A binder for this site on a bacterial DUF3368 domain-containing protein faced a mixed chemical problem. The surface combined leucine, methionine and phenylalanine side chains with several arginines and aspartates, and its loops exposed backbone groups. Covering nonpolar atoms is generally favorable, but any polar group stripped of water along the way needs a new partner.

Target sequence: MARVVVVSDATPLIALSSVGQLQLLEKLFGRVLVPLAVWQEVVLEGGPGAPGAREVAQASWLERTQAPALEPSLAKLGRGEAEAIALARTLPDALLLVDDAPARRRARALGVPLMGTLGVLRRAKVAGHLAFLRPVLEHLGEQGFRVHPDLIDGLLRDVGELTD

Starting minibinder, 80 residues: QEIDFKMKVRRTSKDDENPTYRIEITAELDSEEEAEKARDYLEDELDGNVKVEIEKLDNGKFRVRAEGEISVNVLPPGLA

This is the structural model for those sequences.
């Protein structure tokens, strides 16, 4: 089975780095493409100690990739989001990692398959790369990526960490 | 002002790879304007995958109720 080609926006990289789980992307997907604008946002623009900067810079399996010219339809998105969508559209079997609602809506309208940070974490748990999902979800909330408690419970029941 | 959403989440598909969830969200708000803002927020965050209704209650408050099915792959991290 051919692997999907994964392209990431900034937010999933930052969120996973903030809880020490960036390596889950490699374990699930192998190489992940990072548009140049996303790389600039995460690694270069935040200054020393910015969330995710060191982790992303050190991850050899993240591949900096130039996006094609941006369509006018992407003009209202942040540059990283626009490049991630544009790049994903050039690939026959792409999966876009993205969390922000405007970018998700645009990707869906353009037929680009997508997955958010919660989807990544669930898949990692099911695939056996993550022993417990609960502490990671709680840690995300502490880092500013809140997950509603009832959604946490629903995810935990789905993956078998919480019984009825 | 922070909205206290109550949420019910239940897996609805047999496919373990990319399941779908049934989501039901409710909140009670003091004014119709607040309820309309909450509706707009939920429709935006869930990409229109939910049907949202507003009901005026006997006590003068307004109940917002959203329900629908959504893929795990598009679940937002949280609702503010």
């Amino acid at each position: 089975m051919a692997r999907v080609v994964v392209v990431s926006d900034a937010t999933p990289l930052i969120a996973l780095s903030s809880v020490g789980q960036l390596q889950l992307l490699e374990k699930l997907f192998g190489r992940v493409l990072v548009p140049l604008a996303v790389w600039q946002e995460v690694v270069l623009e935040g200054g020393p100690g910015a969330p995710g900067a060191r982790e992303v810079a050190q991850a050899s399996w993240l591949e900096r990739t130039q996006a094609p010219a941006l369509e006018p339809s992407l003009a209202k998105l942040g540059r990283g989001e626009a490049e991630a969508i544009a790049l994903a559209r050039t690939l026959p079997d792409a999966l876009l990692l993205v969390d922000d609602a405007p970018a998700r809506r645009r990707a869906r309208a353009l037929g680009v398959p997508l997955m958010g940070t919660l989807g990544v974490l669930r898949r990692a748990k099911v695939a056996g790369h993550l022993a417990f999902l609960r502490p990671v979800l709680e840690h995300l909330g502490e880092q500013g990526f809140r997950v509603h408690p009832d959604l946490i419970d629903g995810l935990l029941r789905d993956v078998g960490e919480l019984t009825d | 002002q922070e909205i206290d959403f109550k949420m019910k989440v239940r897996r609805t598909s047999k496919d373990d790879e990319n399941p779908t969830y049934r989501i039901e969200i409710t909140a009670e708000l003091d004014s119709e304007e607040e309820a309309e803002k909450a509706r707009d927020y939920l429709e935006d965050e869930l990409d229109g995958n939910v049907k949202v209704e507003i009901e005026k209650l006997d006590n003068g408050k307004f109940r917002v109720r959203a329900e629908g099915e959504i893929s795990v792959n598009v679940l937002p991290p949280g609702l503010a």

All structures and outcomes described here were predicted by a model, and none was measured in an experiment. Each variant was made from, and compared with, the best design so far, called the template. Replacements always refer to binder residues.

## Variant 1

Glu17→Arg, Pro19→Arg and Asp47→Asn altered three loop positions. Glu17 had grazed target Arg122 and Arg123, Pro19 had rested on target Arg122, and Asp47 had lain against target Arg105. When these replacements were introduced, the prediction was far looser binding.

The variant could not be placed reliably on the target. Added positive charge near arginines or loss of proline's rigidity may have contributed, but the effects were not separable.

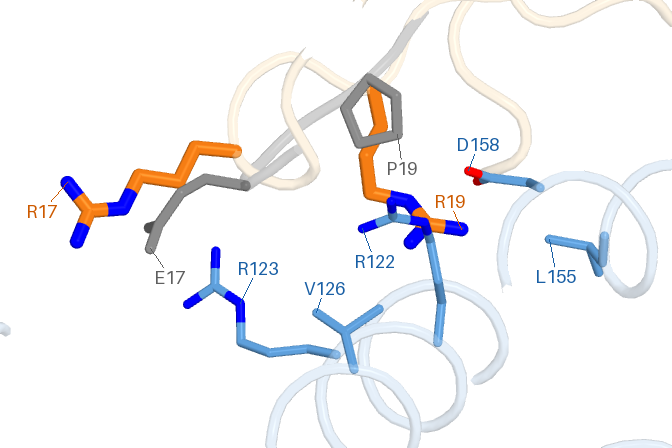
Pro19→Arg and Glu17→Arg overlaid on the template's pose near target Arg122 and Arg123, with old side chains gray, new ones orange and target residues blue. Here and below, any dashes link polar atoms that lie close in one sampled model; the text goes by what most predictions agree on, which may be fewer bonds.

## Variant 2

Val74→Glu replaced a loop residue that contacted target Leu114 and hydrogen-bonded through its backbone to target Arg104. With this replacement, the modelled association seemed to hold, and the template was kept.

Glu74 exchanged those contacts for a salt bridge to target Arg108. The new ion pair may have roughly repaid what was lost.

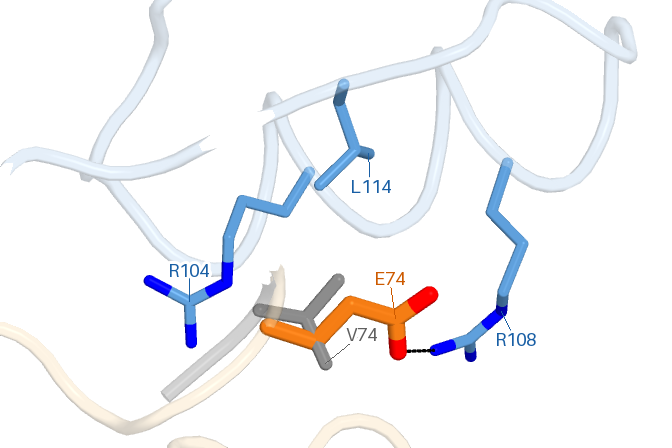
Val74→Glu with target Arg104, Arg108 and Leu114.

## Variant 3

Asn49→Ser, Asn73→Asp and Pro77→Tyr all fell in loops. Asn49 had skimmed target Arg108, and Asn73 had touched target Met115. The backbones of Asn73 and Pro77 had paired with those of target Gly116 and Val147, respectively. The complex was predicted to be less tightly bound than the template's.

Tyr77 reached target Asp99, Thr117, Leu118 and Phe145, and Asp73 formed a salt bridge to target Arg123, while Ser49 had no lasting partner. The backbone pairings disappeared, which may have outweighed the gains.

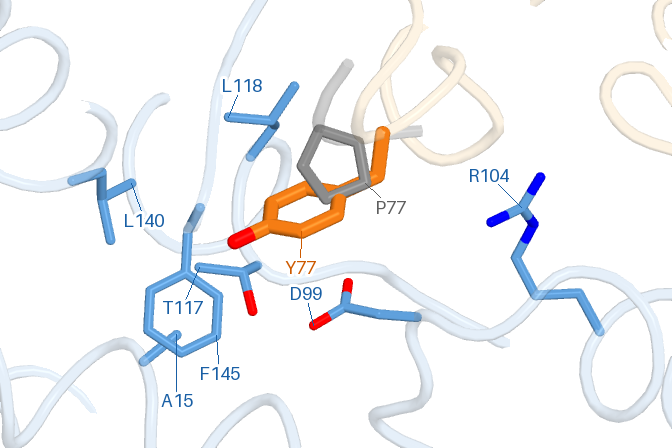
Pro77→Tyr among target Asp99, Thr117, Leu118 and Phe145.

## Variant 4

Glu17→Leu removed a loop charge that had only brushed target Arg122 and Arg123. The variant's predicted affinity stayed about level with that of the template, which remained in place.

Leu17 lay against target Arg123. This peripheral position seemed to accept either an acidic or a nonpolar side chain.

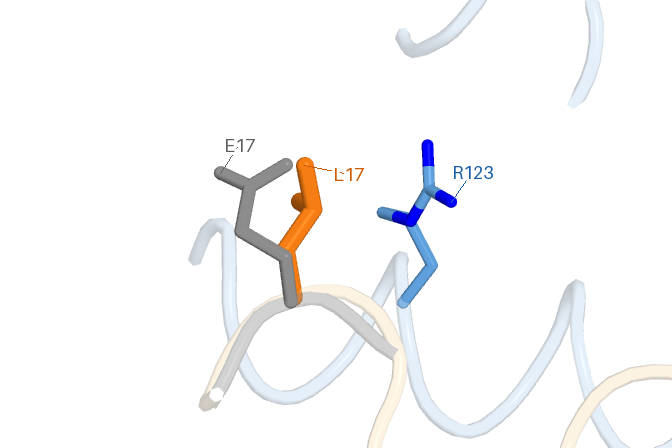
Glu17→Leu beside target Arg123.

## Variant 5

Glu2→Arg, Glu17→Asp and Val72→Thr were combined. Of these loop residues, Glu2 had no consistent partner, Glu17 was at the fringe of target Arg122 and Arg123, and Val72 leaned on target Arg122. Introducing them gave looser computed binding.

Thr72 kept its contact and Asp17 remained marginal, but Arg2 came close to target Arg146. Repulsion between those like charges was a plausible, though not isolated, cause.

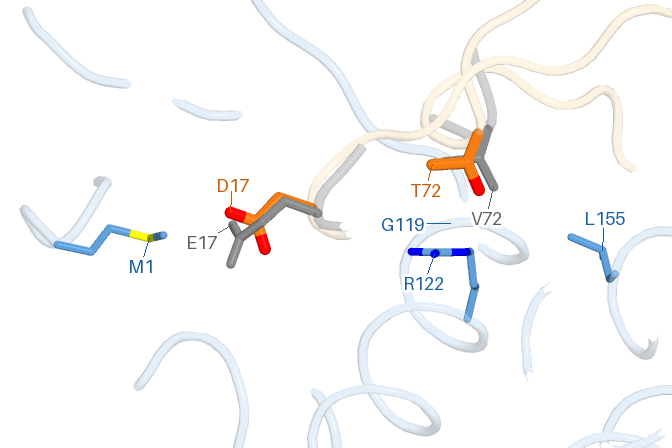
Val72→Thr and Glu17→Asp near target Gly119, Arg122 and Leu155.

## Variant 6

Glu45→Leu, in the first helix, accompanied Pro77→Leu and Gly78→Ser in the C-terminal loop. The old residues had made backbone hydrogen bonds to target Arg104, Val147 and Arg146, respectively. With these replacements, the predicted association improved, and all three entered the template.

Leu77 settled against target Asp99, Thr117, Leu118 and Phe145. Ser78 contacted target Arg146 and hydrogen-bonded to its backbone, while Leu45 just reached target Ala101. Binder Leu75 also gained contacts with target Arg104, Leu118 and Leu155. Better nonpolar burial probably helped, although no single replacement could be credited. Tyr77 had reached the same patch in variant 3, so either side-chain shape or the accompanying replacements presumably made the difference.

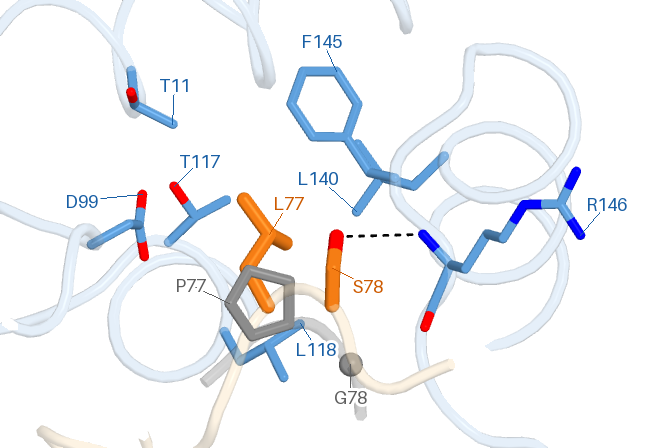
Pro77→Leu and Gly78→Ser with target Asp99, Thr117, Leu118, Phe145 and Arg146.

## Variant 7

Ala80→His enlarged the binder's last residue, which had made no persistent contact. The modelled complex was less tightly bound than the template's.

His80 scarcely met target Arg146, and binder Ser78 lost its hydrogen bond to that residue's backbone. The ring may have disturbed its neighbor while offering little in return.

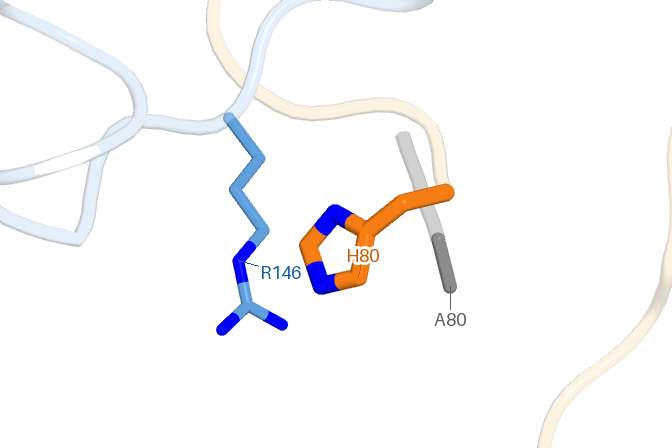
Ala80→His beside target Arg146.

## Variant 8

Lys6→Leu, in the first strand, was joined by Pro19→Glu and Asp47→Glu. Lys6 had lightly touched target His148 and Asp150, and Pro19 had sat on target Arg122. Asp47 had contacted target Arg105 and formed a salt bridge with target Arg108. The variant's expected affinity sank far below the template's.

No dependable binding geometry emerged. As in variant 1, positions 19 and 47 had both changed, but position 19 now carried the opposite charge, suggesting a problem of loop shape more than electrostatics.

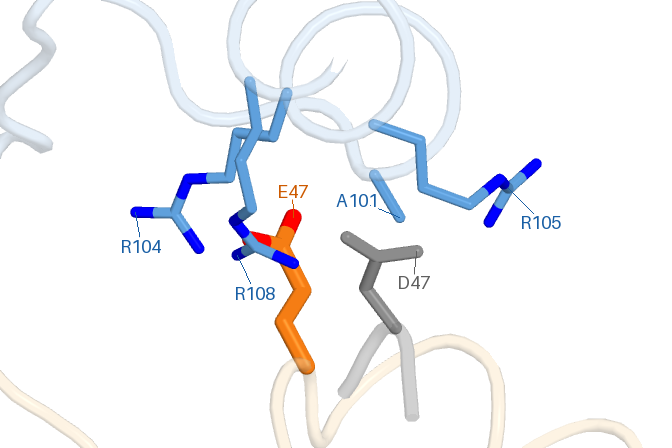
Asp47→Glu overlaid on the template's pose near target Ala101, Arg104, Arg105 and Arg108.

## Variant 9

Val74→Thr, Leu77→Asn and Ala80→Thr made the C-terminal loop more polar. The Val74 backbone had bonded to target Arg104, Leu77 had covered the patch around target Leu118 and Phe145, and Ala80 had been free. Their introduction led to much looser predicted binding.

The binder adopted a different pose, with the Thr74 backbone bonding to target Arg122, Asn77 bonding to target Lys125, and Thr80 grazing target Ala131 and Phe132. An amide was probably a poor substitute for leucine on the original, largely nonpolar patch, although it was not tested alone.

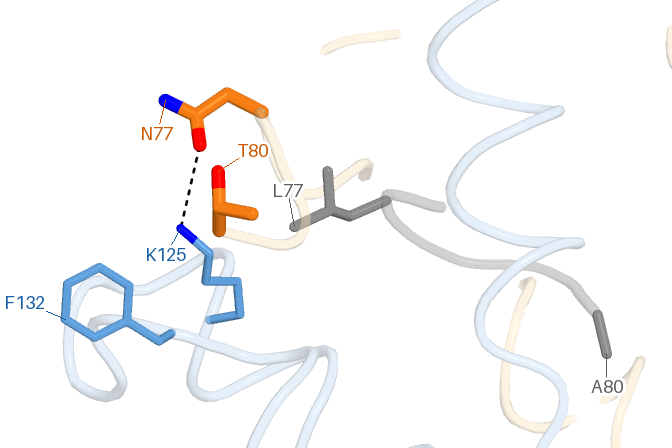
Leu77→Asn and Ala80→Thr near target Lys125 and Phe132, with the template overlaid on the variant's pose.

## Variant 10

Glu2→Asp, Arg11→Val and Asp16→Thr changed three charged residues. In this template, Glu2 formed a salt bridge with target Arg146. Arg11, on the first strand, paired with target Asp158 despite lying near target Arg122, to which the Asp16 backbone was hydrogen-bonded. With these replacements, the computed association deteriorated.

Asp2 lost contact, Val11 touched target Asp158 without pairing its charge, and Thr16 only brushed target Arg122. A new backbone bond from binder Glu17 to that arginine apparently did not offset the missing salt bridges.

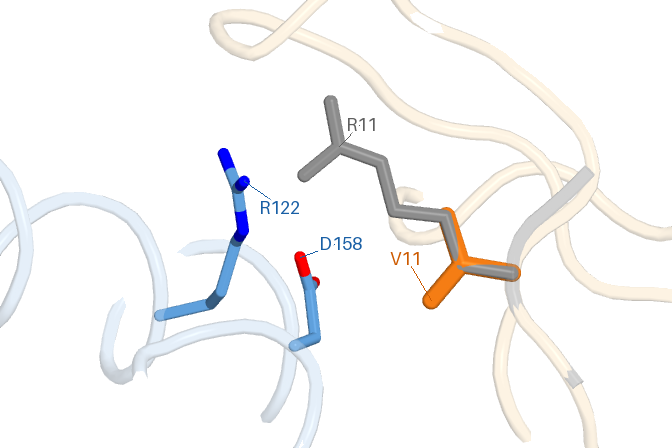
Arg11→Val with target Arg122 and Asp158.

## Variant 11

Glu2→Asp was next combined with Arg11→Leu and Pro76→Met. Glu2 and Arg11 had paired with target Arg146 and Asp158, respectively, and Pro76 in the C-terminal loop had rested on target Leu151. The complex was predicted to be far less tightly bound than the template's.

The salt bridges again vanished, although Leu11 still touched target Asp158. Met76 lay against target Ala101 and Arg104, and binder Asp16, Asn18 and Ser78 lost hydrogen bonds to the target. Removing the proline may have compounded the electrostatic loss by loosening the loop.

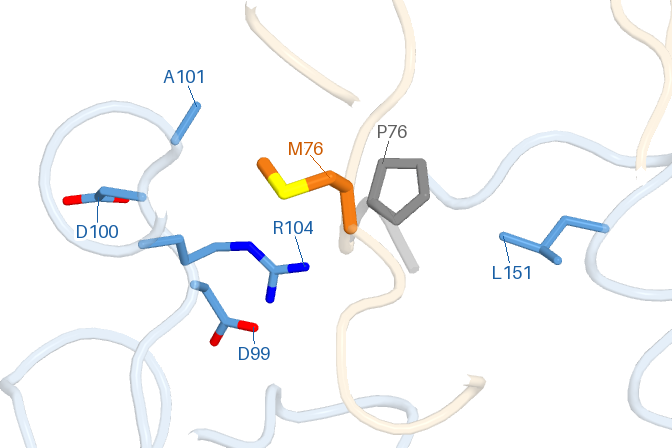
Pro76→Met with target Ala101, Arg104 and Leu151.

## Variant 12

Glu2→Arg alone reversed the charge that had paired with target Arg146. The variant's predicted affinity fell below the template's.

Arg2 found no stable partner, and a new hydrogen bond between binder Asn49 and target Arg108 did not appear to compensate. The position seemed to prefer an acid long enough to reach the arginine, since aspartate had also failed to keep the contact.

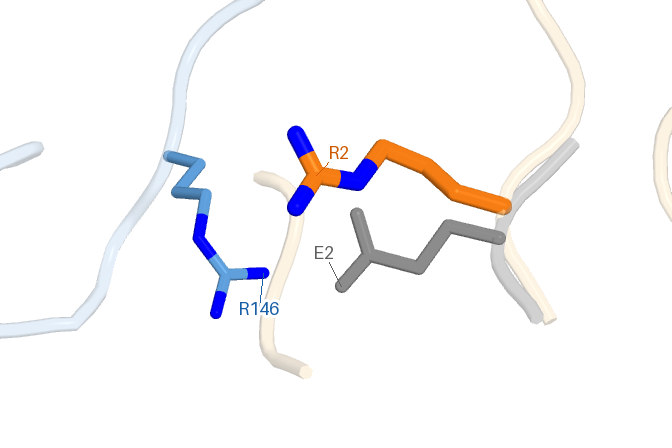
Glu2→Arg with target Arg146.

## Variant 13

Lys6→Arg, Pro19→Gln and Asp44→Ser were made together. Lys6 had bordered target His148 and Asp150, and Pro19 had contacted target Arg122. Asp44, in the first helix, had held target Arg105 in a salt bridge and a backbone hydrogen bond. Once they were introduced, modelled binding was far looser.

The binder's placement was too uncertain to assign contacts. Loss of the helix's ion pair, the loop's proline or both could have been responsible.

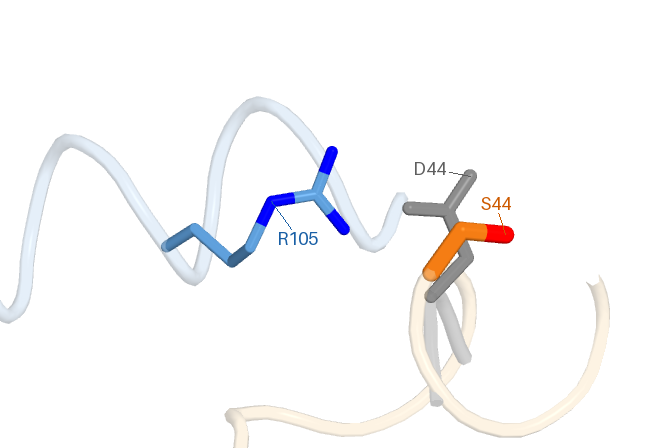
Asp44→Ser overlaid on the template's pose beside target Arg105.

## Variant 14

Pro19→Arg, on its own, replaced the loop proline that lay against target Arg122. With this replacement, the predicted association deteriorated sharply.

The binder moved to another pose, in which Arg19 formed a salt bridge with target Glu161. This single change was therefore enough for a large loss. Because variants with glutamate or glutamine here had also fared very poorly, the likeliest common cause was loss of proline's compact ring and backbone constraint.

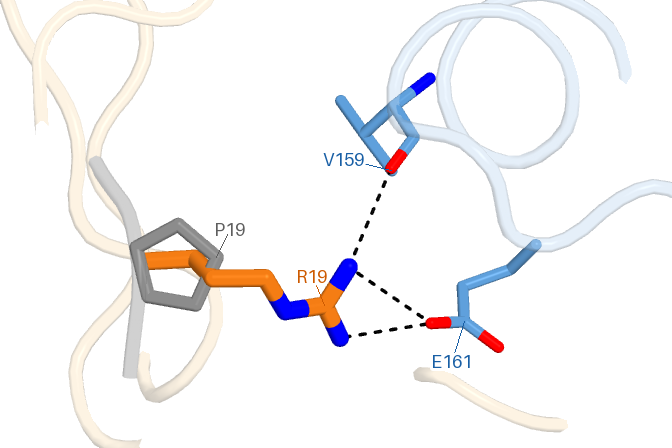
Pro19→Arg near target Val159 and Glu161, with the template overlaid on the variant's pose.

## Variant 15

Asn73→Trp, Leu75→Phe and Ser78→Trp placed aromatic rings in the C-terminal loop. Asn73 had engaged target Met115 and Gly116, Leu75 had bonded to target Arg104 and nestled among target Leu118, Leu151 and Leu155, and Ser78 had bonded to target Arg146. The computed complex was much less tightly bound than the template's.

Trp73 made only glancing contact, Phe75 no longer reached target Leu155, and Trp78 merely leaned on target Arg146. None kept its predecessor's hydrogen bond, and binder Val9 and Asn18 also lost contacts. Together, the rings were probably too bulky for the loop to lie closely on the target.

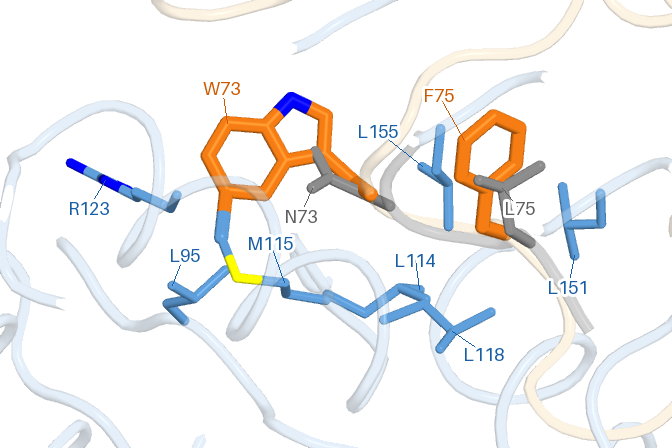
Leu75→Phe and Asn73→Trp among target Leu114, Met115, Leu118, Leu151 and Leu155.

## Variant 16

Asp47→Gly removed a loop side chain that had contacted target Arg105 and formed a salt bridge with target Arg108. The variant's predicted affinity rose above the template's, and the replacement was carried forward.

Gly47 hardly touched target Arg108, but the adjoining helix engaged more fully. Binder Tyr41 and Asp44 met target Ala101, and the backbone of binder Glu43 bonded to target Arg108. Meanwhile, binder Met7 and Val9 lost their contacts with target Asp150 and Gly154, respectively. Glycine's small size and flexibility may have let the helix seat more closely, repaying the lost salt bridge.

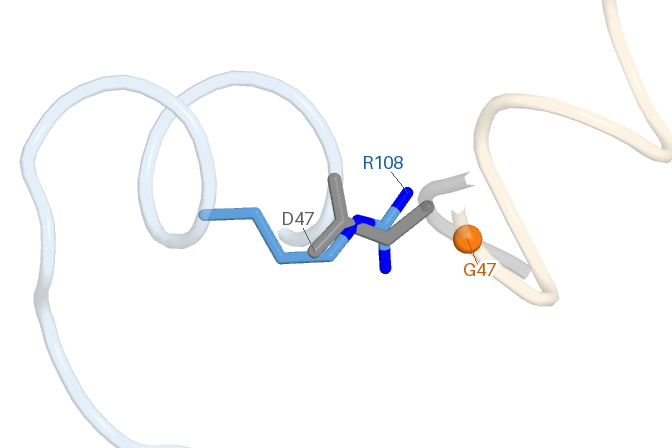
Asp47→Gly beside target Arg108, with the earlier binder overlaid on the variant's pose.

## Variant 17

Leu45→Phe enlarged a helix residue that now rested on target Ala101 and hydrogen-bonded through its backbone to target Arg104. Introducing it gave far looser predicted binding.

Phe45 kept the backbone bond but lost the contact with target Ala101. The helix contacts gained in variant 16 disappeared, and the earlier strand contacts returned. The larger ring probably prevented the helix's close approach.

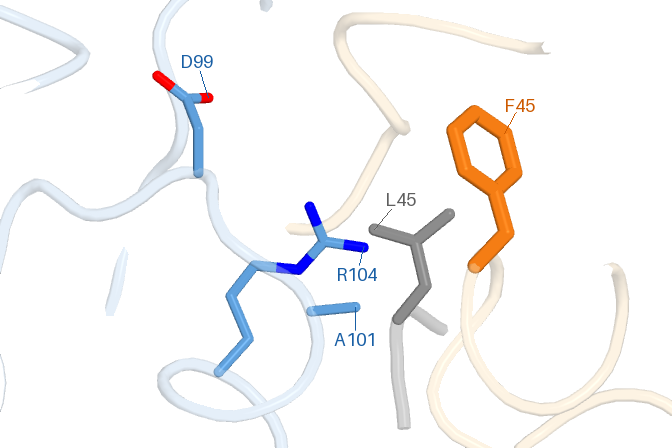
Leu45→Phe with target Asp99, Ala101 and Arg104.

## Final design and target preferences

Variant 16 was the best design overall. It carried Glu45→Leu, Asp47→Gly, Pro77→Leu and Gly78→Ser, and was predicted to bind far better than the starting design, through a confidently modelled interface.

Final sequence: QEIDFKMKVRRTSKDDENPTYRIEITAELDSEEEAEKARDYLEDLLGGNVKVEIEKLDNGKFRVRAEGEISVNVLPLSLA

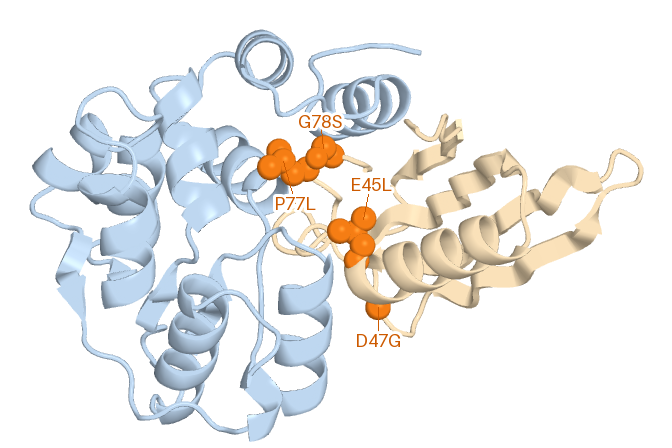
The whole final complex, with the target pale blue, the binder pale orange and the side chains that differ from the start as orange spheres.

The predictions favored a C-terminal loop that combined aliphatic side chains with backbone hydrogen bonds. Binder Leu75, Pro76 and Leu77 covered target Leu118, Phe145, Leu151 and Leu155, while the backbone of binder residues 73 to 75 engaged target Gly116 and Arg104. They also favored a helix seated against target Ala101, with leucine at binder position 45, glycine at 47, and Asp44 paired with target Arg105. Elsewhere, the preferred binder kept Pro19 against target Arg122, and Arg11 and Tyr21 bonded to target Asp158. Glutamate was preferred to arginine at binder position 2, although its salt bridge was not among the final contacts.

The clearest changes to avoid, each tested alone, were Pro19→Arg and Leu45→Phe, followed by Glu2→Arg and Ala80→His. With less certainty, because they came in combinations, the predictions also disfavored a polar side chain at binder position 77, a nonpolar one at 11, and several bulky aromatic rings in the C-terminal loop.